Target, a SigE family RNA polymerase sigma factor from Nocardioides: MTDTDDFDHWVAAHWTRLVRTAVLLGCAPSRAEDVVQDALLRCLTKWRHVQRADNREAYVHRILVNAVATAHRPRKFRLVPTADTPDGHRPDDTHDVDTRDAIRRALAALPHDQCQAVVLRHYAHLTEAQMAMVLGVSSGTVKSRLSRAMKALRVDPHLSDLGGTR

Starting minibinder: MTKEDEENLILLYNIKDYLKEQYEKKKEELKNLTEKNDTSDPEVKEIIEEIEIMLFMKLIEKSIIIDKIEEEIEKIKKK

This is the structural model for those sequences.
Amino acid sequence: MTDTDDFDHWVAAHWTRLVRTAVLLGCAPSRAEDVVQDALLRCLTKWRHVQRADNREAYVHRILVNAVATAHRPRKFRLVPTADTPDGHRPDDTHDVDTRDAIRRALAALPHDQCQAVVLRHYAHLTEAQMAMVLGVSSGTVKSRLSRAMKALRVDPHLSDLGGTR
Amino acid sequence: MTKEDEENLILLYNIKDYLKEQYEKKKEELKNLTEKNDTSDPEVKEIIEEIEIMLFMKLIEKSIIIDKIEEEIEKIKKK
Repeated sequence: MTDTDDFDHWVAAHWTRLVRTAVLLGCAPSRAEDVVQDALLRCLTKWRHVQRADNREAYVHRILVNAVATAHRPRKFRLVPTADTPDGHRPDDTHDVDTRDAIRRALAALPHDQCQAVVLRHYAHLTEAQMAMVLGVSSGTVKSRLSRAMKALRVDPHLSDLGGTR
Repeated sequence: MTKEDEENLILLYNIKDYLKEQYEKKKEELKNLTEKNDTSDPEVKEIIEEIEIMLFMKLIEKSIIIDKIEEEIEKIKKK
């Protein structure tokens, strides 16, 4: 398999997870595929230079986190934009999507840094050391963000309804 | 530290180790689901996404319990 085929194969295998990771990190669902595509194009120029799979995962997620942050950079001059609410999904009477809504609402209630920590650790499966490198913070900061996030999620009413049937 | 506290620490560490092991098993299930599924059927894709989110929720639940256990351990050690 050529190196271009290796990249294409890796992308095909990980695309859906990367798009979901971007959404869970706070990217609007309508923009998540474009943000991931941009991140992957940036990864392509270094794909041959990243020798080990662990390095590839951390590298891709560093690029993705930065791309999501750039896509959501607020403008300084807006106080309360009435149309700035993300609405890639509109609430309706459907009860078939309660689990996905519950997790998204619980994550949205967290401070941004705590949401990042939960998603990177428990969905993207990064180690705490990899997270420290991806986020540019100490391992102690990663642990404290995770601890605070777990305490907040422990009492979140959206998860209590779904987690009540263990 | 009392003898009861020592016995409680042993129990809490054993439960924590068991839960960490179960977490790793569930993590592997999620990784295998996201890495090995190749389907063009939209209904199968939707089902797989539902299972992925359920597994993610299970990982969060186990992590919440592990965090609680670590808090209890620290309380006993501070006595």

The structures and changes in binding described here were all predicted by computation, and none was measured.

## Step 1: position 53

Ile53→Phe scored far below the starting design. On the binder's second helix, Ile53 had rested against the target's Thr99, Arg100 and Ile103. The variant could not be placed with confidence, so the ring's contacts were unknown, though it may have been too bulky in this setting.

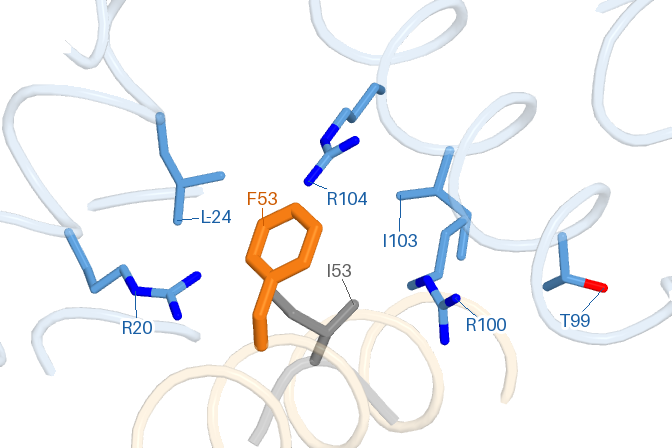
Ile53→Phe near the target's Thr99, Arg100 and Ile103, with the old side chain gray, the new one orange and target residues blue. Each close-up shows one of several predicted models, with close polar atoms joined by dashes; some don't hold up in repeat predictions, and the text doesn't count them.

## Step 2: positions 46, 50 and 59

Glu46→His/Glu50→Gln/Leu59→Phe scored far below the starting design, still the running best. Both glutamates had formed salt bridges with the target's Arg100, while Leu59 only grazed its His122 and His125. No reliable binding arrangement emerged. Removing two acids near one arginine was a possible cause, but could not be separated from adding the ring.

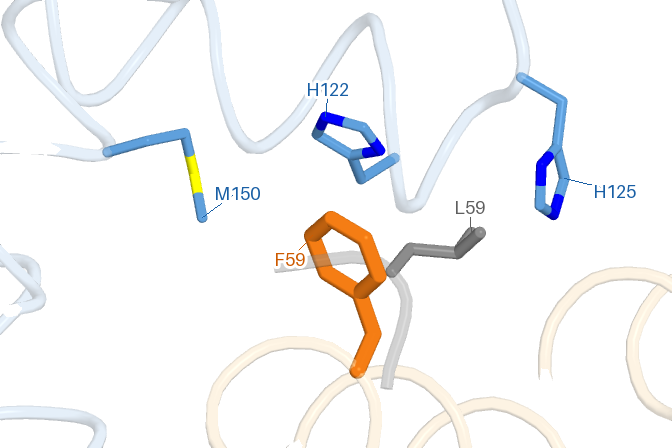
Leu59→Phe beside the target's His122, His125 and Met150.

## Step 3: position 50

Alone, Glu50→Gln scored above the starting design and became the running best. A salt bridge to the target's Arg100 gave way to a faint contact, which did not explain the gain. With the binder's Glu46 and Glu49 already serving that arginine, a third acid may have been unnecessary, especially near the target's Asp96. The failure in step 2 therefore seemed to involve the other substitutions.

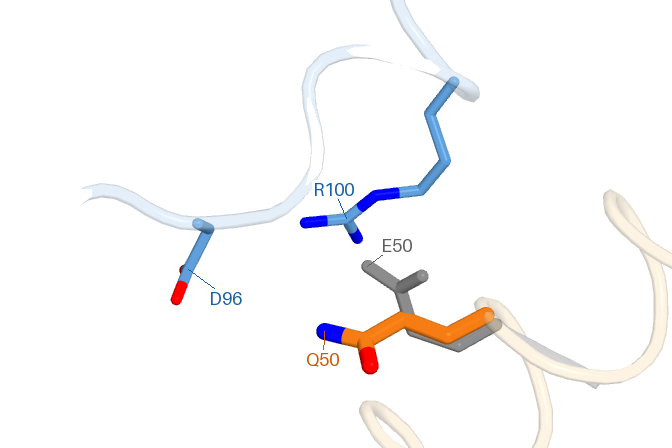
Glu50→Gln with the target's Asp96 and Arg100.

## Step 4: position 68

Lys68→Phe scored above the running best and was kept. Late in the second helix, the lysine had lain against the target's Arg154, which the phenylalanine only brushed. Elsewhere, the binder's Ile53 gained contact with the target's Arg20. Relief of repulsion between two positive side chains seemed a likelier explanation than packing by the ring.

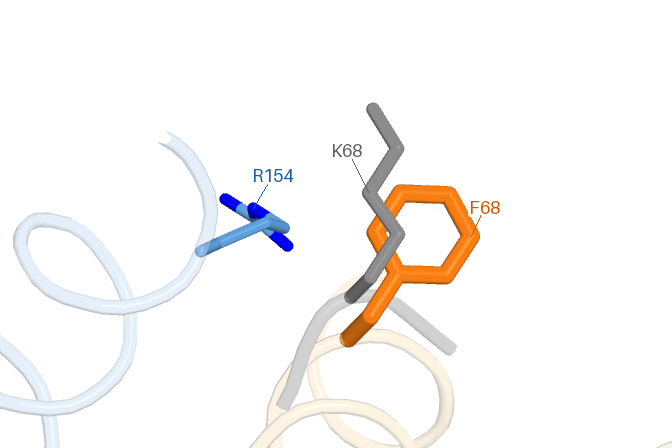
Lys68→Phe next to the target's Arg154.

## Step 5: position 56

With Phe56→Leu, the design scored far below the running best. The ring had sat in the middle of the interface among the target's Leu24, Ile103, His122 and Tyr123, and the variant had no dependable placement. Leucine is also hydrophobic, but probably lacked the size and flat face to span these residues.

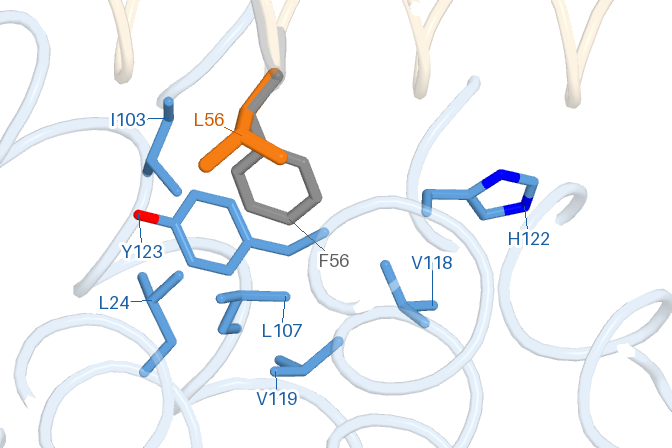
Phe56→Leu laid onto the earlier design's pose, among the target's Leu24, Ile103, His122 and Tyr123.

## Step 6: positions 52 and 60

Glu52→Asp/Ile60→Leu scored above the running best, and both substitutions were carried forward. The shorter acid retained a hydrogen bond to the target's Tyr123, packed against its Tyr123 and Arg20, and added salt bridges to its Arg17 and Arg20. Position 60 traded the target's Val118 for His122.

The binder's Asp67 also regained a salt bridge to the target's Arg154, while binder residues Leu30 and Ile53 lost their packing on the target's His125 and Arg20, respectively. An acid reaching two arginines was an attractive explanation, although neither substitution was tested alone.

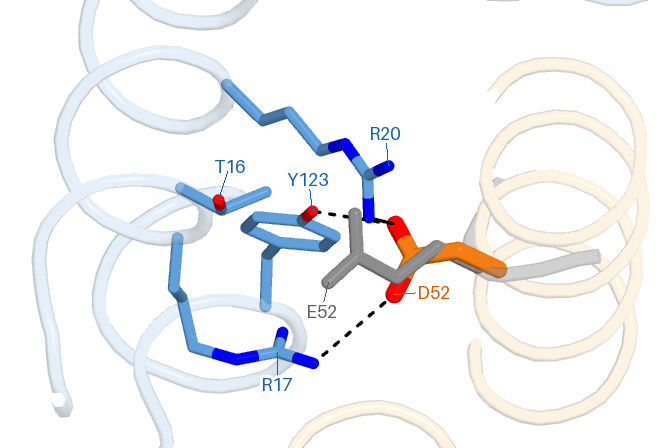
Glu52→Asp with the target's Arg17, Arg20 and Tyr123.

## Step 7: positions 63, 64 and 67

Ser63→Ala/Ile64→Val/Asp67→Phe scored below the running best. Ser63 had hydrogen-bonded to the target's His122, and Ile64 had packed against its Met150, Leu153 and Arg154. Asp67 had touched the target's Met150, hydrogen-bonded to its Ser147 and paired with its Lys151 and Arg154.

The variant bound differently in the model. Val64 met the target's Leu24, Ile103 and Tyr123, Phe67 met its Arg100 and Ile103, and Ala63 touched little. Removing polar groups may have released the helix from its earlier alignment.

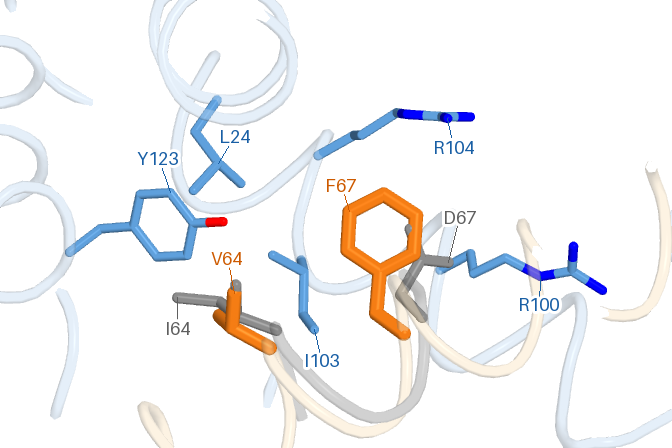
Asp67→Phe and Ile64→Val, with the old binder laid onto the new pose, near the target's Leu24, Arg100, Ile103 and Tyr123.

## Step 8: positions 50 and 63

The conservative pair Gln50→Asn/Ser63→Thr scored below the running best. Asn50 kept the glutamine's contact with the target's Asp96 and added a hydrogen bond to its Arg100. Thr63 packed against the target's His122 and Met150 but lost the serine's hydrogen bond to His122. The binder's Leu30 gained a backbone hydrogen bond with the target's Arg17. The lost bond may have outweighed these additions, and both new residues are also less favorable in helices.

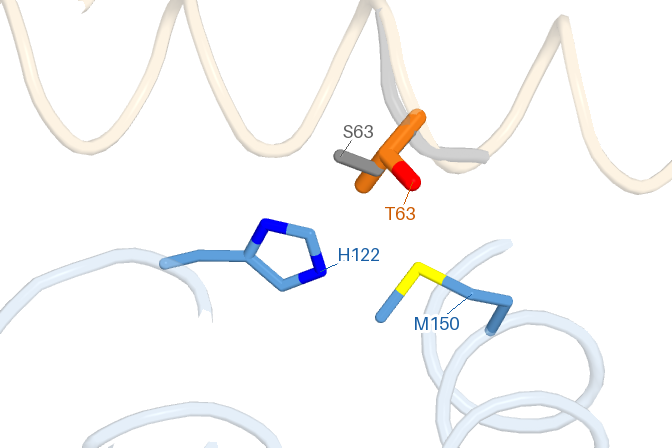
Ser63→Thr beside the target's His122 and Met150.

## Step 9: positions 60, 68 and 71

Leu60→Ile/Phe68→Gln/Glu71→Trp scored far below the running best. Ile60 and Gln68 kept their predecessors' contacts with the target's His122 and Arg154, respectively, and the binder's Leu30 again gained a backbone hydrogen bond with the target's Arg17. Trp71 found no stable partner where the glutamate had paired with the target's Arg154. That salt bridge was the clearest loss, though its share of the drop was unknown.

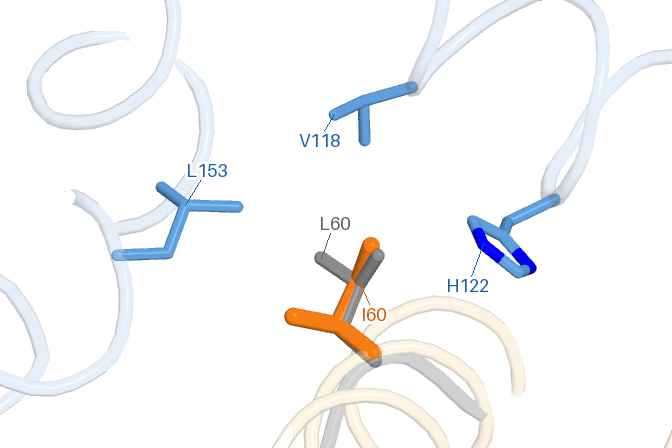
Leu60→Ile near the target's Val118, His122 and Leu153.

## Step 10: positions 49 and 71

Two charge reversals, Glu49→Arg/Glu71→Lys, scored far below the running best. Arg49 still touched the target's Arg20, but a salt bridge to its Arg100 became a close approach of like charges. Lys71 exchanged a salt bridge to the target's Arg154 for a hydrogen bond to its Ser147. The binder's Asp67 lost its bonds to the target's Ser147 and Lys151. Both reversals put positive charge against basic patches, which probably accounted for the result.

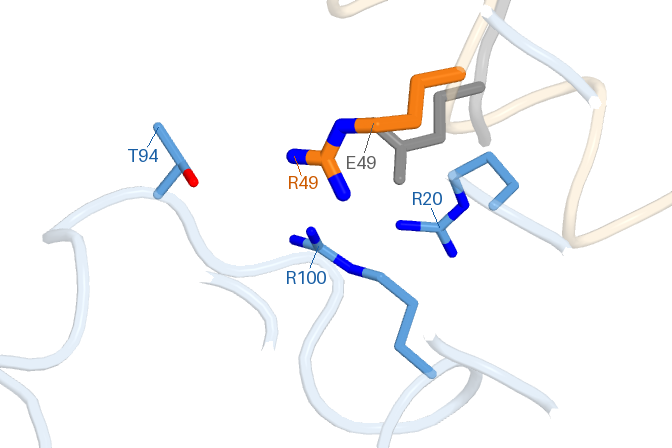
Glu49→Arg with the target's Arg20, Thr94 and Arg100.

## Step 11: positions 15, 30 and 53

Ile15→Arg/Leu30→Ala/Ile53→Phe scored above the running best and replaced it. On the first helix, position 15 had no lasting target contact before or after, and position 30 remained at the fringe of the target's Arg17 and His125. Phe53 kept contact with the target's Arg100 and Ile103 and reached its Leu24 in place of Thr99. The binder's Asp67 lost its salt bridge to the target's Arg154.

The same ring had fared badly in step 1, so its effect evidently depended on the surrounding sequence. Earlier substitutions or its two companions may have helped accommodate it, and it could not be credited alone.

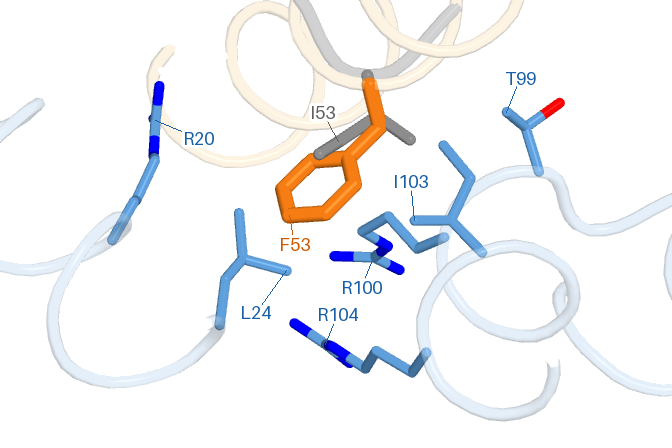
Ile53→Phe near the target's Leu24, Thr99, Arg100 and Ile103.

## Step 12: position 34

Thr34→Glu scored about level with the running best and was not kept. Near the end of the first helix, both side chains lay against the target's Arg17, and a hydrogen bond to it became a salt bridge. At this peripheral site, one polar interaction seemed about as useful as the other.

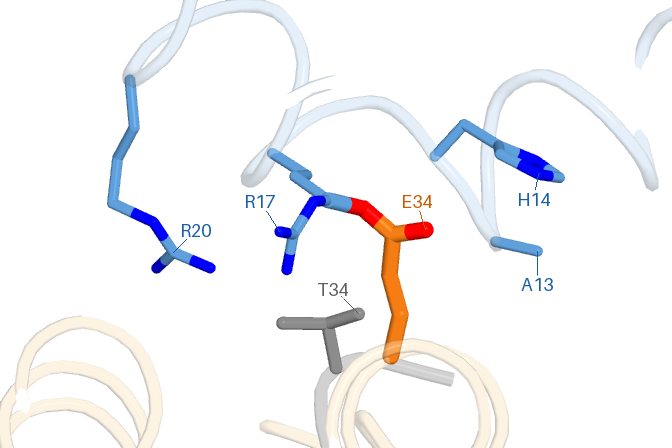
Thr34→Glu beside the target's His14, Arg17 and Arg20.

## Step 13: positions 28, 37 and 60

Glu28→Lys/Asn37→Met/Leu60→Ile scored far below the running best and yielded no trustworthy complex. Neither Glu28, on the first helix, nor Asn37, in the loop, had held a target contact, whereas Leu60 had packed against the target's His122. Ile60 also featured in the drop at step 9, making it a suspect. However, earlier designs had tolerated it, and the contacts did not settle the cause.

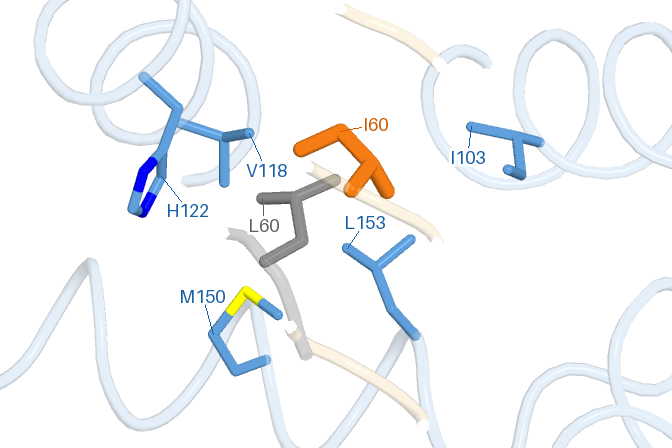
Leu60→Ile among the target's Ile103, Val118, His122, Met150 and Leu153.

## Step 14: position 56

Retried in the newer background, Phe56→Leu scored far below the running best. The binder shifted, leaving Leu56 skimming the target's Leu153 and Leu159, away from the ring's partners Leu24, Ile103, His122 and Tyr123. The binder's Phe53 also lost the target's Leu24 and Ile103. Together with step 5, this suggested that Phe56 anchored the helix and positioned its neighbors.

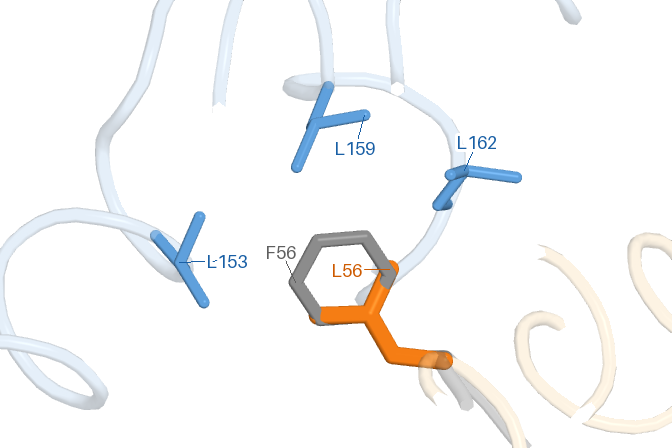
Phe56→Leu, with the old binder laid onto the new pose, near the target's Leu153, Leu159 and Leu162.

## Step 15: position 67

Asp67→Phe by itself scored below the running best. The ring packed against the target's Ser147, Met150 and Lys151 but gave up the hydrogen bond to Ser147 and the salt bridge to Lys151. Binder residues Thr34, Ser63 and Glu71 also lost interactions with the target's Arg17, His122 and Arg154, respectively. As step 7 had hinted, hydrophobic bulk seemed a poor substitute for this acid.

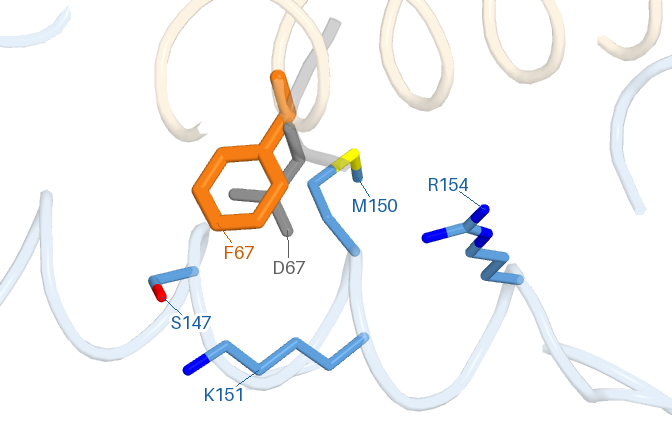
Asp67→Phe with the target's Ser147, Met150, Lys151 and Arg154.

## The overall best

The design from step 11 scored far above the start and had a confidently predicted interface. It carried Ile15→Arg/Leu30→Ala/Glu50→Gln/Glu52→Asp/Ile53→Phe/Ile60→Leu/Lys68→Phe.

Final sequence: MTKEDEENLILLYNRKDYLKEQYEKKKEEAKNLTEKNDTSDPEVKEIIEQIDFMLFMKLLEKSIIIDFIEEEIEKIKKK

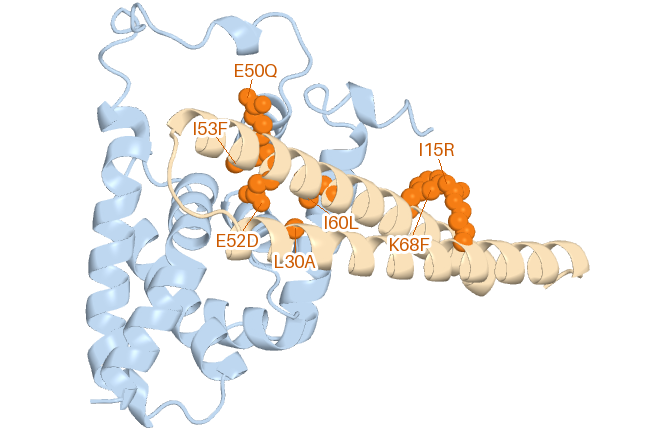
The final complex, with the target pale blue, the binder pale orange and side chains that differ from the start as orange spheres.

## What the target wants

The predictions favored a second helix with a hydrophobic center flanked by acids. Binder position 56 needed its aromatic ring against the target's Leu24, Ile103, His122 and Tyr123. The binder's Met57, Leu60 and Ile64 extended that surface, and Phe53 suited it only in the later sequence. A small hydroxyl at binder position 63 bonded to the target's His122, as did Tyr23 from the first helix.

At one end, the favored designs set Glu46, Glu49 and Asp52 against the target's Arg17, Arg20, Arg100 and Arg104. At the other, they set Asp67 and Glu71 against its Lys151 and Arg154. Not every position wanted an acid, since neutral Gln50 was preferred and Glu34 added nothing.

The predictions argued against shrinking the binder's Phe56, replacing its Asp67 with a ring, or placing positive side chains opposite the target's arginines. Less certainly, because the changes came in groups, they discouraged altering the binder's Ser63 or Glu71 and returning position 60 to isoleucine.